Refining a helical minibinder against a Bacilli cyclodeaminase/cyclohydrolase family protein

The target is a cyclodeaminase/cyclohydrolase family protein from Bacilli, or possibly one domain of it. Its site is a long, almost entirely helical surface that mixes hydrophobic and polar side chains.

Target sequence: MHAESARLQESLLAAIDKDTEAFNLVSAVFDMPKETEEDKAARREAMQNALKEATKSPYGMMEDILAALQTTQKAVGKSNTNAASDLGVAALNLKAGLQGAWLNVLINLSGVKDEAFVADYRSKGEELLQKGCSLADEIYQEILKVV

The starting binder has 71 residues, with two helices joined by an acidic loop: DRILAKLSSMFLQFAALSQKRQSALQKLIEIFEEDDDDDDDEDDEEAKRELKKANAMIGSLAEMAESLLSQ

The predicted pose of the binder on its target:
């Protein structure tokens, strides 16, 4: 139990660091030279790269949340009924977090011009969303039967 | 199991704070694109301040997450 919780905590902290790093890339773009057309083209390219990184962070959070839901599901099979409500609350919180992370992916994708990148992350993110929402709903329904 | 519930709450809080930061980022991107040929150093510094505020909010969440399992 502690090993799995520690791994999830590390994943959360890593996701926060990645998110911060993406915003630092945006800040760095604003410091780039903007005098020539060549400078302006370089700034536009750097902003596109920063937006791609800003997309990867909430996408990674969706992956982490799916892993957390899988851990929660395993705990349902091993928990007693007195502890079951905590797992139901966890499933609800994780579902909301998953959907929120998906909205963050979509917001960043709206600014990305690379159509292949957008299609890839939309496809992958929709898969994570469907899997995670389905699993969260399953966990919650299982808990309702035993509380 | 309480740890899982607490960690799930932290993931939700991160998504909410990240949403607030993404909203600020979209405003910065709009400023970047709107004034492509007419840049003012004051506008660039304001954009950097908004980004710094957003990162500070996420930093506070990281501190809360670190303290959760320090017991």
């Amino acid at each position: 139990m502690h090993a799995e919780s520690a791994r999830l905590q590390e994943s959360l902290l890593a996701a926060i660091d990645k998110d911060t790093e993406a915003f630092n890339l945006v800040s760095a773009v604003f410091d780039m030279p903007k005098e020539t057309e060549e400078d302006k083209a370089a700034r536009r390219e750097a902003m596109q790269n920063a937006l791609k990184e800003a997309t990867k962070s909430p996408y990674g959070m969706m992956e982490d949340i799916l892993a957390a839901l899988q851990t929660t599901q395993k705990a349902v099979g091993k928990s007693n009924t007195n502890a079951a409500s905590d797992l139901g609350v966890a499933a609800l919180n994780l579902k909301a977090g998953l959907q929120g992370a998906w909205l963050n992916v979509l917001i960043n994708l709206s600014g990305v011009k690379d159509e292949a990148f957008v299609a890839d992350y939309r496809s992958k993110g929709e898969e994570l969303l469907q899997k995670g929402c389905s699993l969260a709903d399953e966990i919650y329904q299982e808990i309702l039967k035993v509380v | 199991d309480r740890i899982l519930a607490k960690l799930s709450s932290m993931f939700l809080q991160f998504a909410a704070l990240s949403q607030k930061r993404q909203s600020a980022l979209q405003k910065l991107i709009e400023i970047f694109e709107e004034d492509d040929d007419d840049d003012d150093d004051e506008d660039d510094e304001e954009a950097k301040r908004e980004l710094k505020k957003a990162n500070a909010m996420i930093g506070s969440l990281a501190e809360m997450a670190e303290s959760l399992l320090s017991q």

All structures and binding outcomes here come from prediction, and none is measured. Each step is made on the best design so far, the current lead, and compared with it. Replacements are always in the binder, and target residues are labelled as such.

The first step, Q22K/K48R/I58L, leaves predicted affinity about the same. In the second helix, R48 keeps the lysine's salt bridge to target D31 and adds hydrogen bonding to target S27. However, K22 gives up the glutamine's hydrogen bond to target N108, and L58 only grazes target I16, which the isoleucine rests against. Gains and losses may cancel, and the starting design remains the lead.

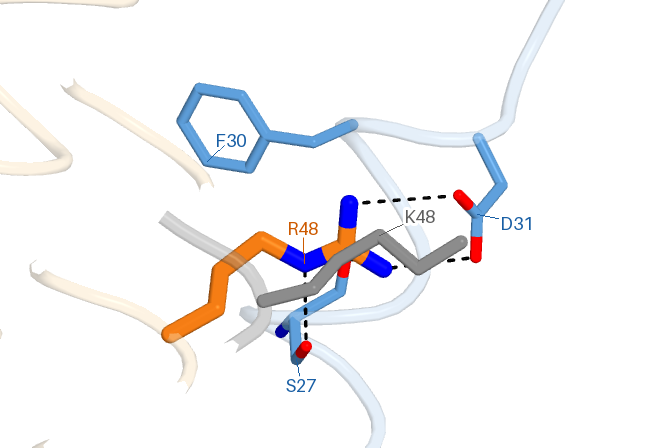
K48R beside target S27, F30 and D31, with the old side chain in gray, the new one in orange and target residues in blue. Each close-up shows one of several predicted models, with close polar atoms joined by dashes; the text counts only contacts that most of the models share.

F11W/F14L/I29Q, all in the first helix, scores level with the current lead and is not kept. F11 lies against target L12, M61, D64, I65 and L94, a mostly hydrophobic patch. Tryptophan keeps these neighbours and also reaches target S11 and A15, so there seems to be room for a larger ring. Meanwhile L14 loses target L12 and D19, and the polar Q29 hardly meets target L51.

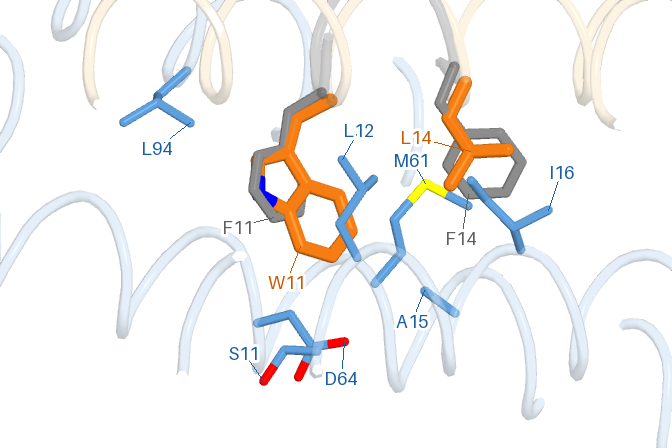
F11W and F14L among target S11, L12, A15, I16, M61, D64 and L94.

D40I makes no appreciable difference to predicted binding. This loop position has no lasting contact with the target as either aspartate or isoleucine, so the new hydrophobic group has nothing there to cover. D40 stays.

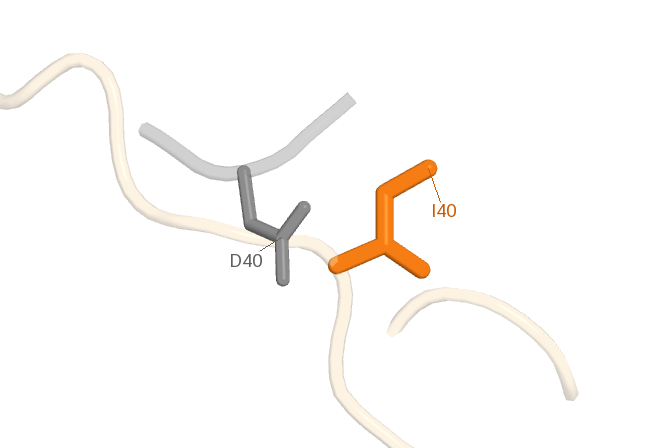
D40I, with the old binder laid onto the new pose and no target residue near enough to draw.

F11A/Q19T/F32D is a poorer predicted binder and is dropped. It cannot be placed on the target with confidence, so its contacts are unknown. The original Q19 contributes little contact, whereas F11 covers the hydrophobic patch and F32 lies against target V29, F30, R43, R44 and M47. Removing both rings is a plausible cause, though their effects cannot be separated.

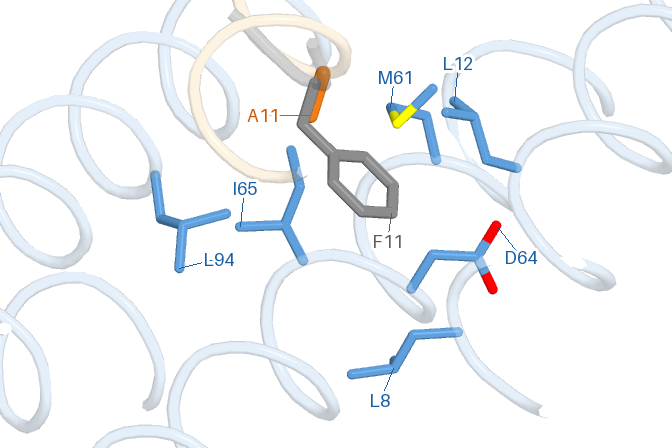
F11A with target L8, L12, M61, D64, I65 and L94.

D1S/S8A/K48R is expected to enhance affinity and becomes the current lead. At the N-terminus, contact shifts from target A83 to L87. A8 loses the serine's hydrogen bond to target N93 but still sits against target A90 and L94, nonpolar neighbours that should suit a small, helix-favoring residue. R48 retains the salt bridge to target D31 and hydrogen-bonds to the backbone of target F30. The gain belongs to the set as a whole.

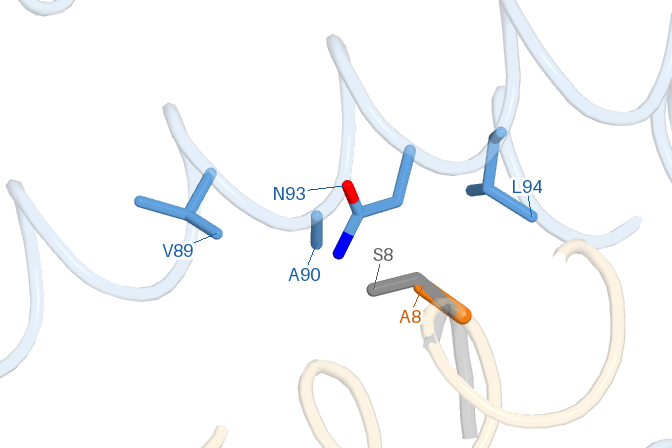
S8A next to target V89, A90, N93 and L94.

With L25I/I29W/D38W, predicted affinity holds steady and the lead is unchanged. I25 meets target F23 and V26 just as the leucine does, and loop residue 38 makes no stable contact before or after. W29 reaches target M47 and L51, where the isoleucine has little contact, but the extra packing brings no net benefit.

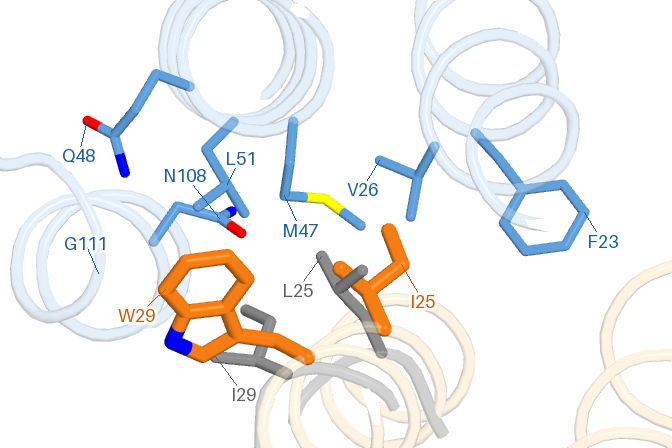
L25I and I29W near target F23, V26, M47, L51 and N108.

A5L/Q19T/Q22D is predicted to bind more tightly, and all three replacements carry forward. A5 scarcely reaches the target, while the longer leucine lies across target D86, V89 and A90, probably burying more nonpolar surface. T19 forms a hydrogen bond to target N104, which the glutamine only brushes. D22 trades contact with target F23 and a hydrogen bond to target N108 for packing against target I107, which binder Q26 now also meets. Any of these changes could contribute.

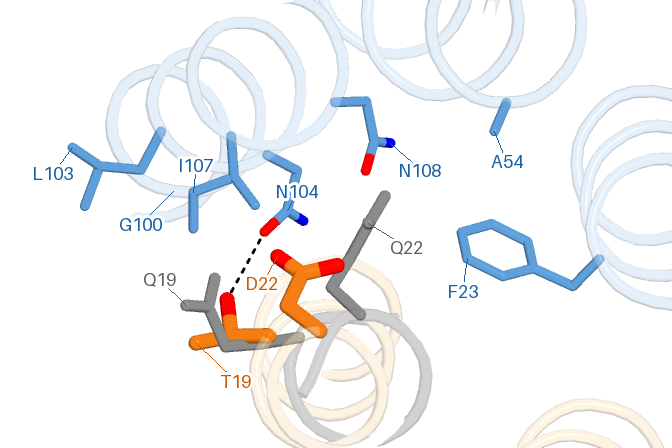
Q22D and Q19T beside target F23, N104, I107 and N108.

L51F is predicted to stabilize the complex and gives a new lead. In the second helix, the leucine contacts only target F23, whereas the phenylalanine spreads over target F23, V26 and S27. Binder N55 and I58 also gain contact with target T20. As a lone replacement, it can take the credit, probably because a broad ring covers this hydrophobic surface more fully.

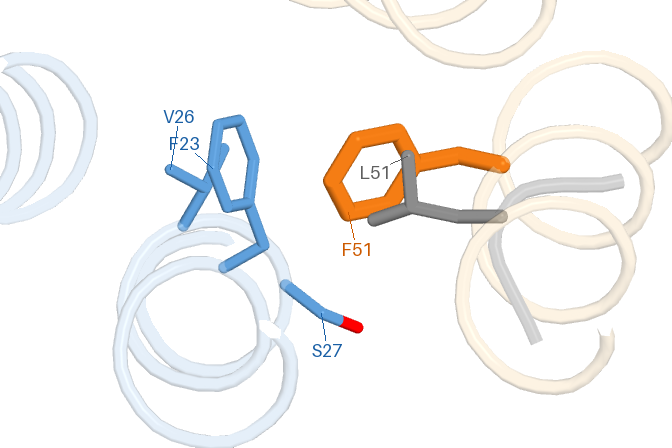
L51F against target F23, V26 and S27.

F11M/S18E/N55K scores far below the current lead and is discarded. The flexible M11 reaches target A68 but loses target L12 and L94. E18, replacing a serine with little contact, hydrogen-bonds to target N104 but brings a negative charge close to target D19. K55 keeps a hydrogen bond to target N24 while losing the asparagine's bond to the backbone of target T20. Lost packing, repulsion and the missing bond could each matter.

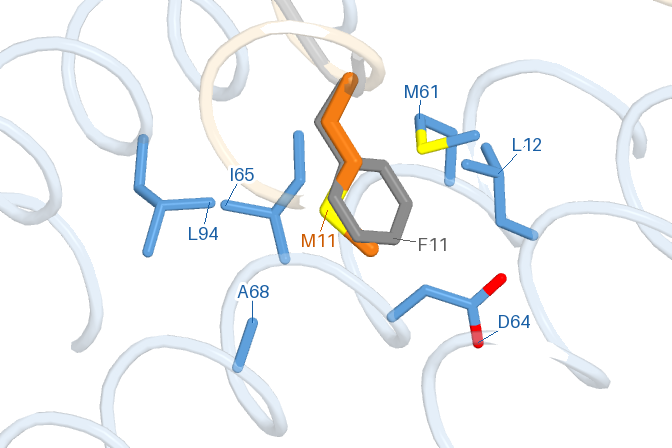
F11M among target L12, M61, D64, I65, A68 and L94.

T19I is neutral for predicted binding, so T19 remains. Isoleucine cannot make the threonine's hydrogen bond to target N104 and has only glancing contact there. That bond therefore appears dispensable in this design.

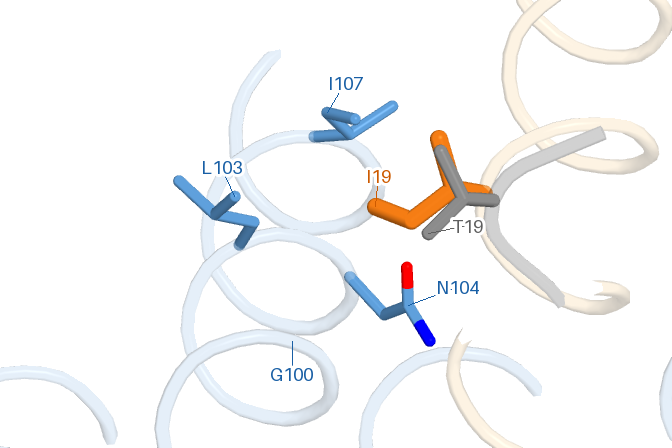
T19I near target G100, L103, N104 and I107.

L12K is predicted to bind about as tightly as the current lead and is not adopted. Leucine and lysine both rest on target N93 and A96. The lysine's hydrocarbon stem probably supplies similar packing while its charged tip stays in solvent.

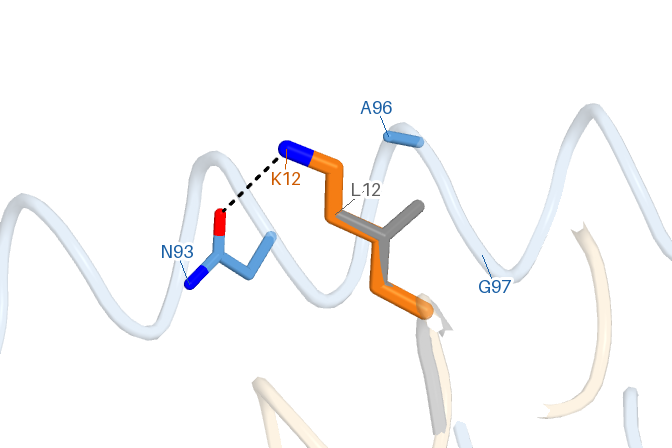
L12K beside target N93, A96 and G97.

L7I/F11Y/I29V is a better predicted binder and takes over as the lead. Y11 keeps all of the phenylalanine's neighbours, with no hydrogen bond evident for its hydroxyl. I7 has less contact with target L8 and Q9 than the leucine, and V29 still meets target L51. Elsewhere, binder D22 picks up a hydrogen bond to target N108, and both it and binder L25 gain contact with target F23. The replaced residues' own contacts do not explain the improvement.

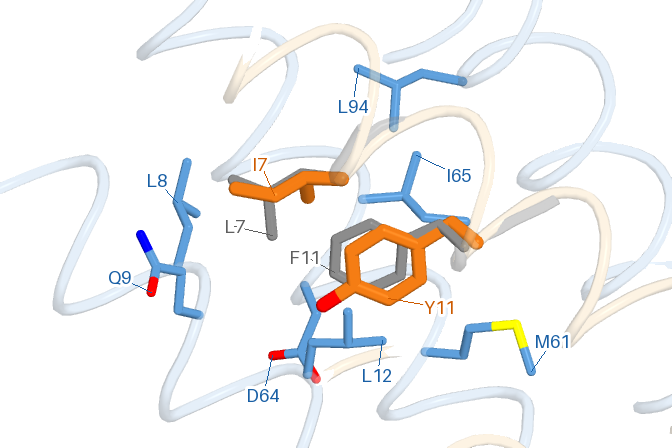
F11Y and L7I with target L8, Q9, L12, M61, D64, I65 and L94.

F14L/L25I/L68F is predicted to bind much more weakly and is set aside. L14 keeps target I16 and M61 but loses A15 and D19, while I25 loses target L51. F68 makes a new contact with target Q9, but the hydrogen bonds from binder S9 to target N93 and from binder Q26 to target N108 disappear. F14L and L25I each appeared earlier in neutral sets, so any cost from their reduced packing seems to depend on context, and L68F may also be responsible.

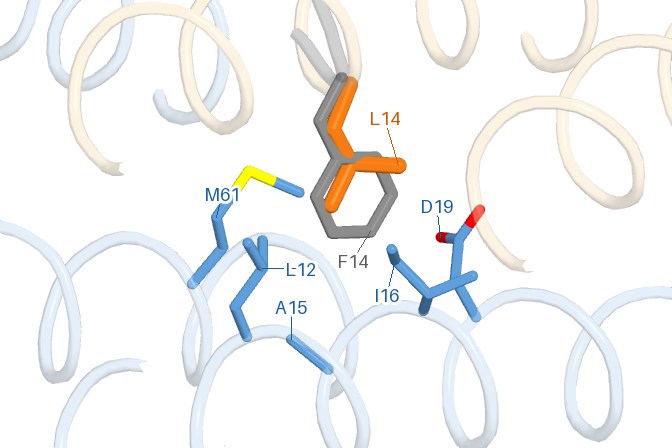
F14L among target L12, A15, I16, D19 and M61.

M10Y/Y11F/N55Q is expected to reduce affinity, and the lead stands. Positions 10 and 11 keep their contacts, with Y10 on target L12 as the methionine was. The clearest change is at Q55, which loses the asparagine's hydrogen bonds to target N24 and the backbone of target T20. One extra methylene may carry the amide out of register.

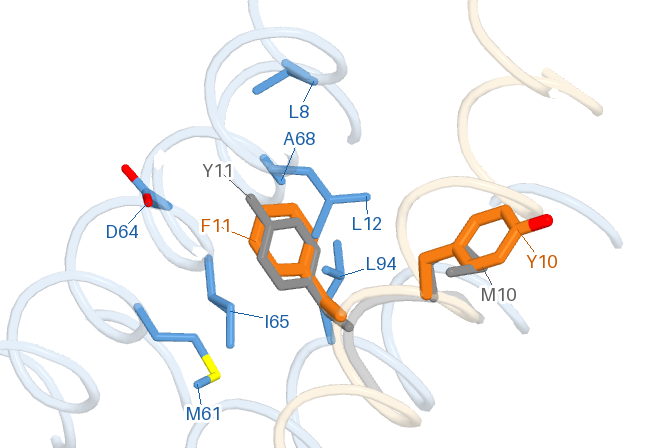
Y11F and M10Y near target L12, M61, D64, I65 and L94.

Y11F/N55Q/E66K scores below the current lead and is not retained. K66 lies on target L13 like the glutamate, despite the reversed charge, and F11 loses target M61. Q55 again fails to form the asparagine's hydrogen bonds. This step shares both Y11F and N55Q with the previous one, so it cannot distinguish between them.

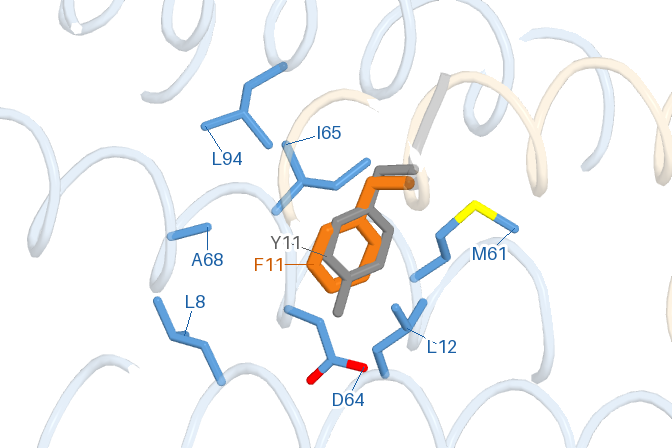
Y11F beside target L12, M61, D64, I65 and L94.

E30K has essentially no effect on predicted affinity, and E30 stays. Neither side chain engages the target consistently, which probably explains why reversing the charge at this first-helix position is tolerated.

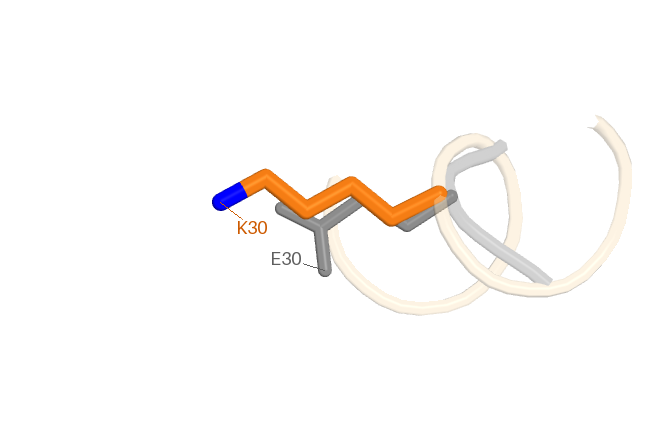
E30K, with no target residue close enough to show.

I58S is predicted to destabilize the complex severely and is rejected. The isoleucine rests against target T20, while the small, polar serine hardly reaches target I16 or T20. Leucine also made little contact here in the first step, yet that set was neutral. Hydrophobic bulk may therefore matter more than any one contact, perhaps by also supporting the binder's own helices.

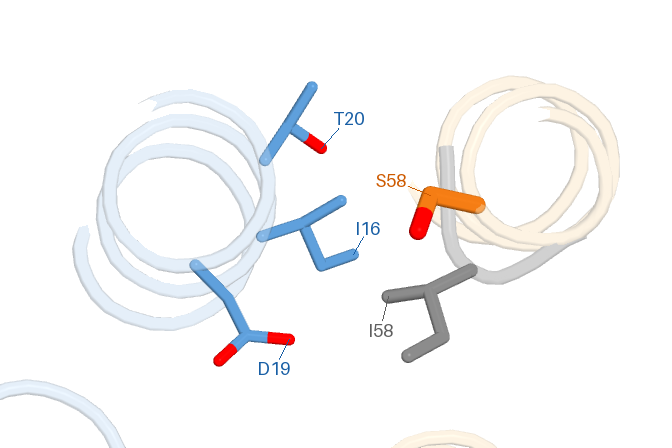
I58S near target I16, D19 and T20.

I3T/L12N/N55Q is a poorer predicted binder and leaves the lead in place. T3 loses most of the isoleucine's contact with target Q9. N12 hydrogen-bonds to target N93 but gives up target A96, and Q55 once more lacks the bonds to target T20 and N24. Because this loss occurs with Y11 intact, N55Q becomes the common suspect, although it is never tested alone.

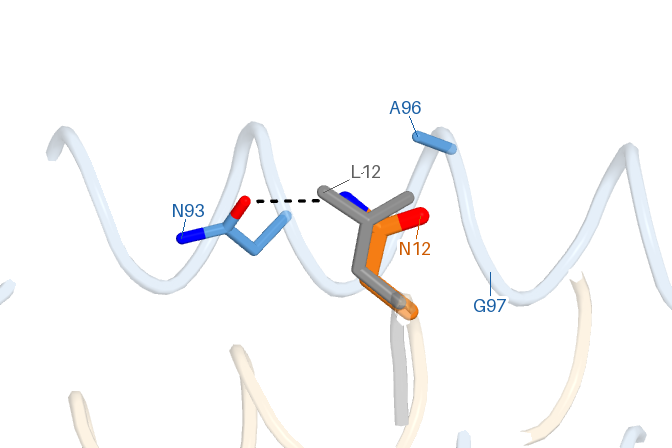
L12N beside target N93, A96 and G97.

The best design is the lead established by L7I/F11Y/I29V, which altogether carries D1S/A5L/L7I/S8A/F11Y/Q19T/Q22D/I29V/K48R/L51F. It is predicted to bind far more tightly than the starting design, with a confidently modelled interface.

Final sequence: SRILLKIASMYLQFAALSTKRDSALQKLVEIFEEDDDDDDDEDDEEARREFKKANAMIGSLAEMAESLLSQ

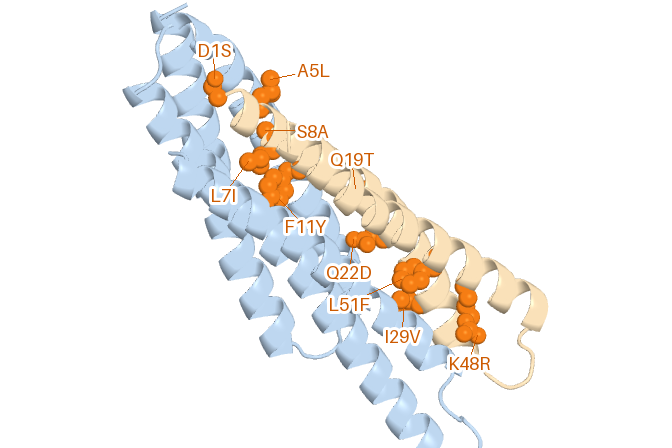
The whole final complex, with the target in pale blue, the binder in pale orange and side chains that differ from the start as orange spheres.

For this target, the predictions favor hydrophobic packing along both binder helices. The firmest evidence, from single replacements, supports phenylalanine at binder position 51 against target F23 and V26, and a bulky aliphatic residue at 58 near target T20. Grouped replacements point to an aromatic ring at 11 on the target L12/M61/I65/L94 patch, with tyrosine in the best design, and to keeping F14 by target I16 and M61 and F32 by target F30 and M47. Leucine at 5 and alanine at 8 appear to suit the surface around target A90.

Among polar contacts, the predictions favor keeping asparagine at binder position 55 for target T20 and N24. The best design also pairs binder R21 with target D19, binder R48 with target D31, and binder D22 and Q26 with target N108. Single changes at 19, 30 and 40, and lysine at 12, make little predicted difference. The changes to avoid are serine at 58 and, less certainly, loss of the rings at 11 and 32, a longer side chain at 55, and a negative charge at 18 beside target D19.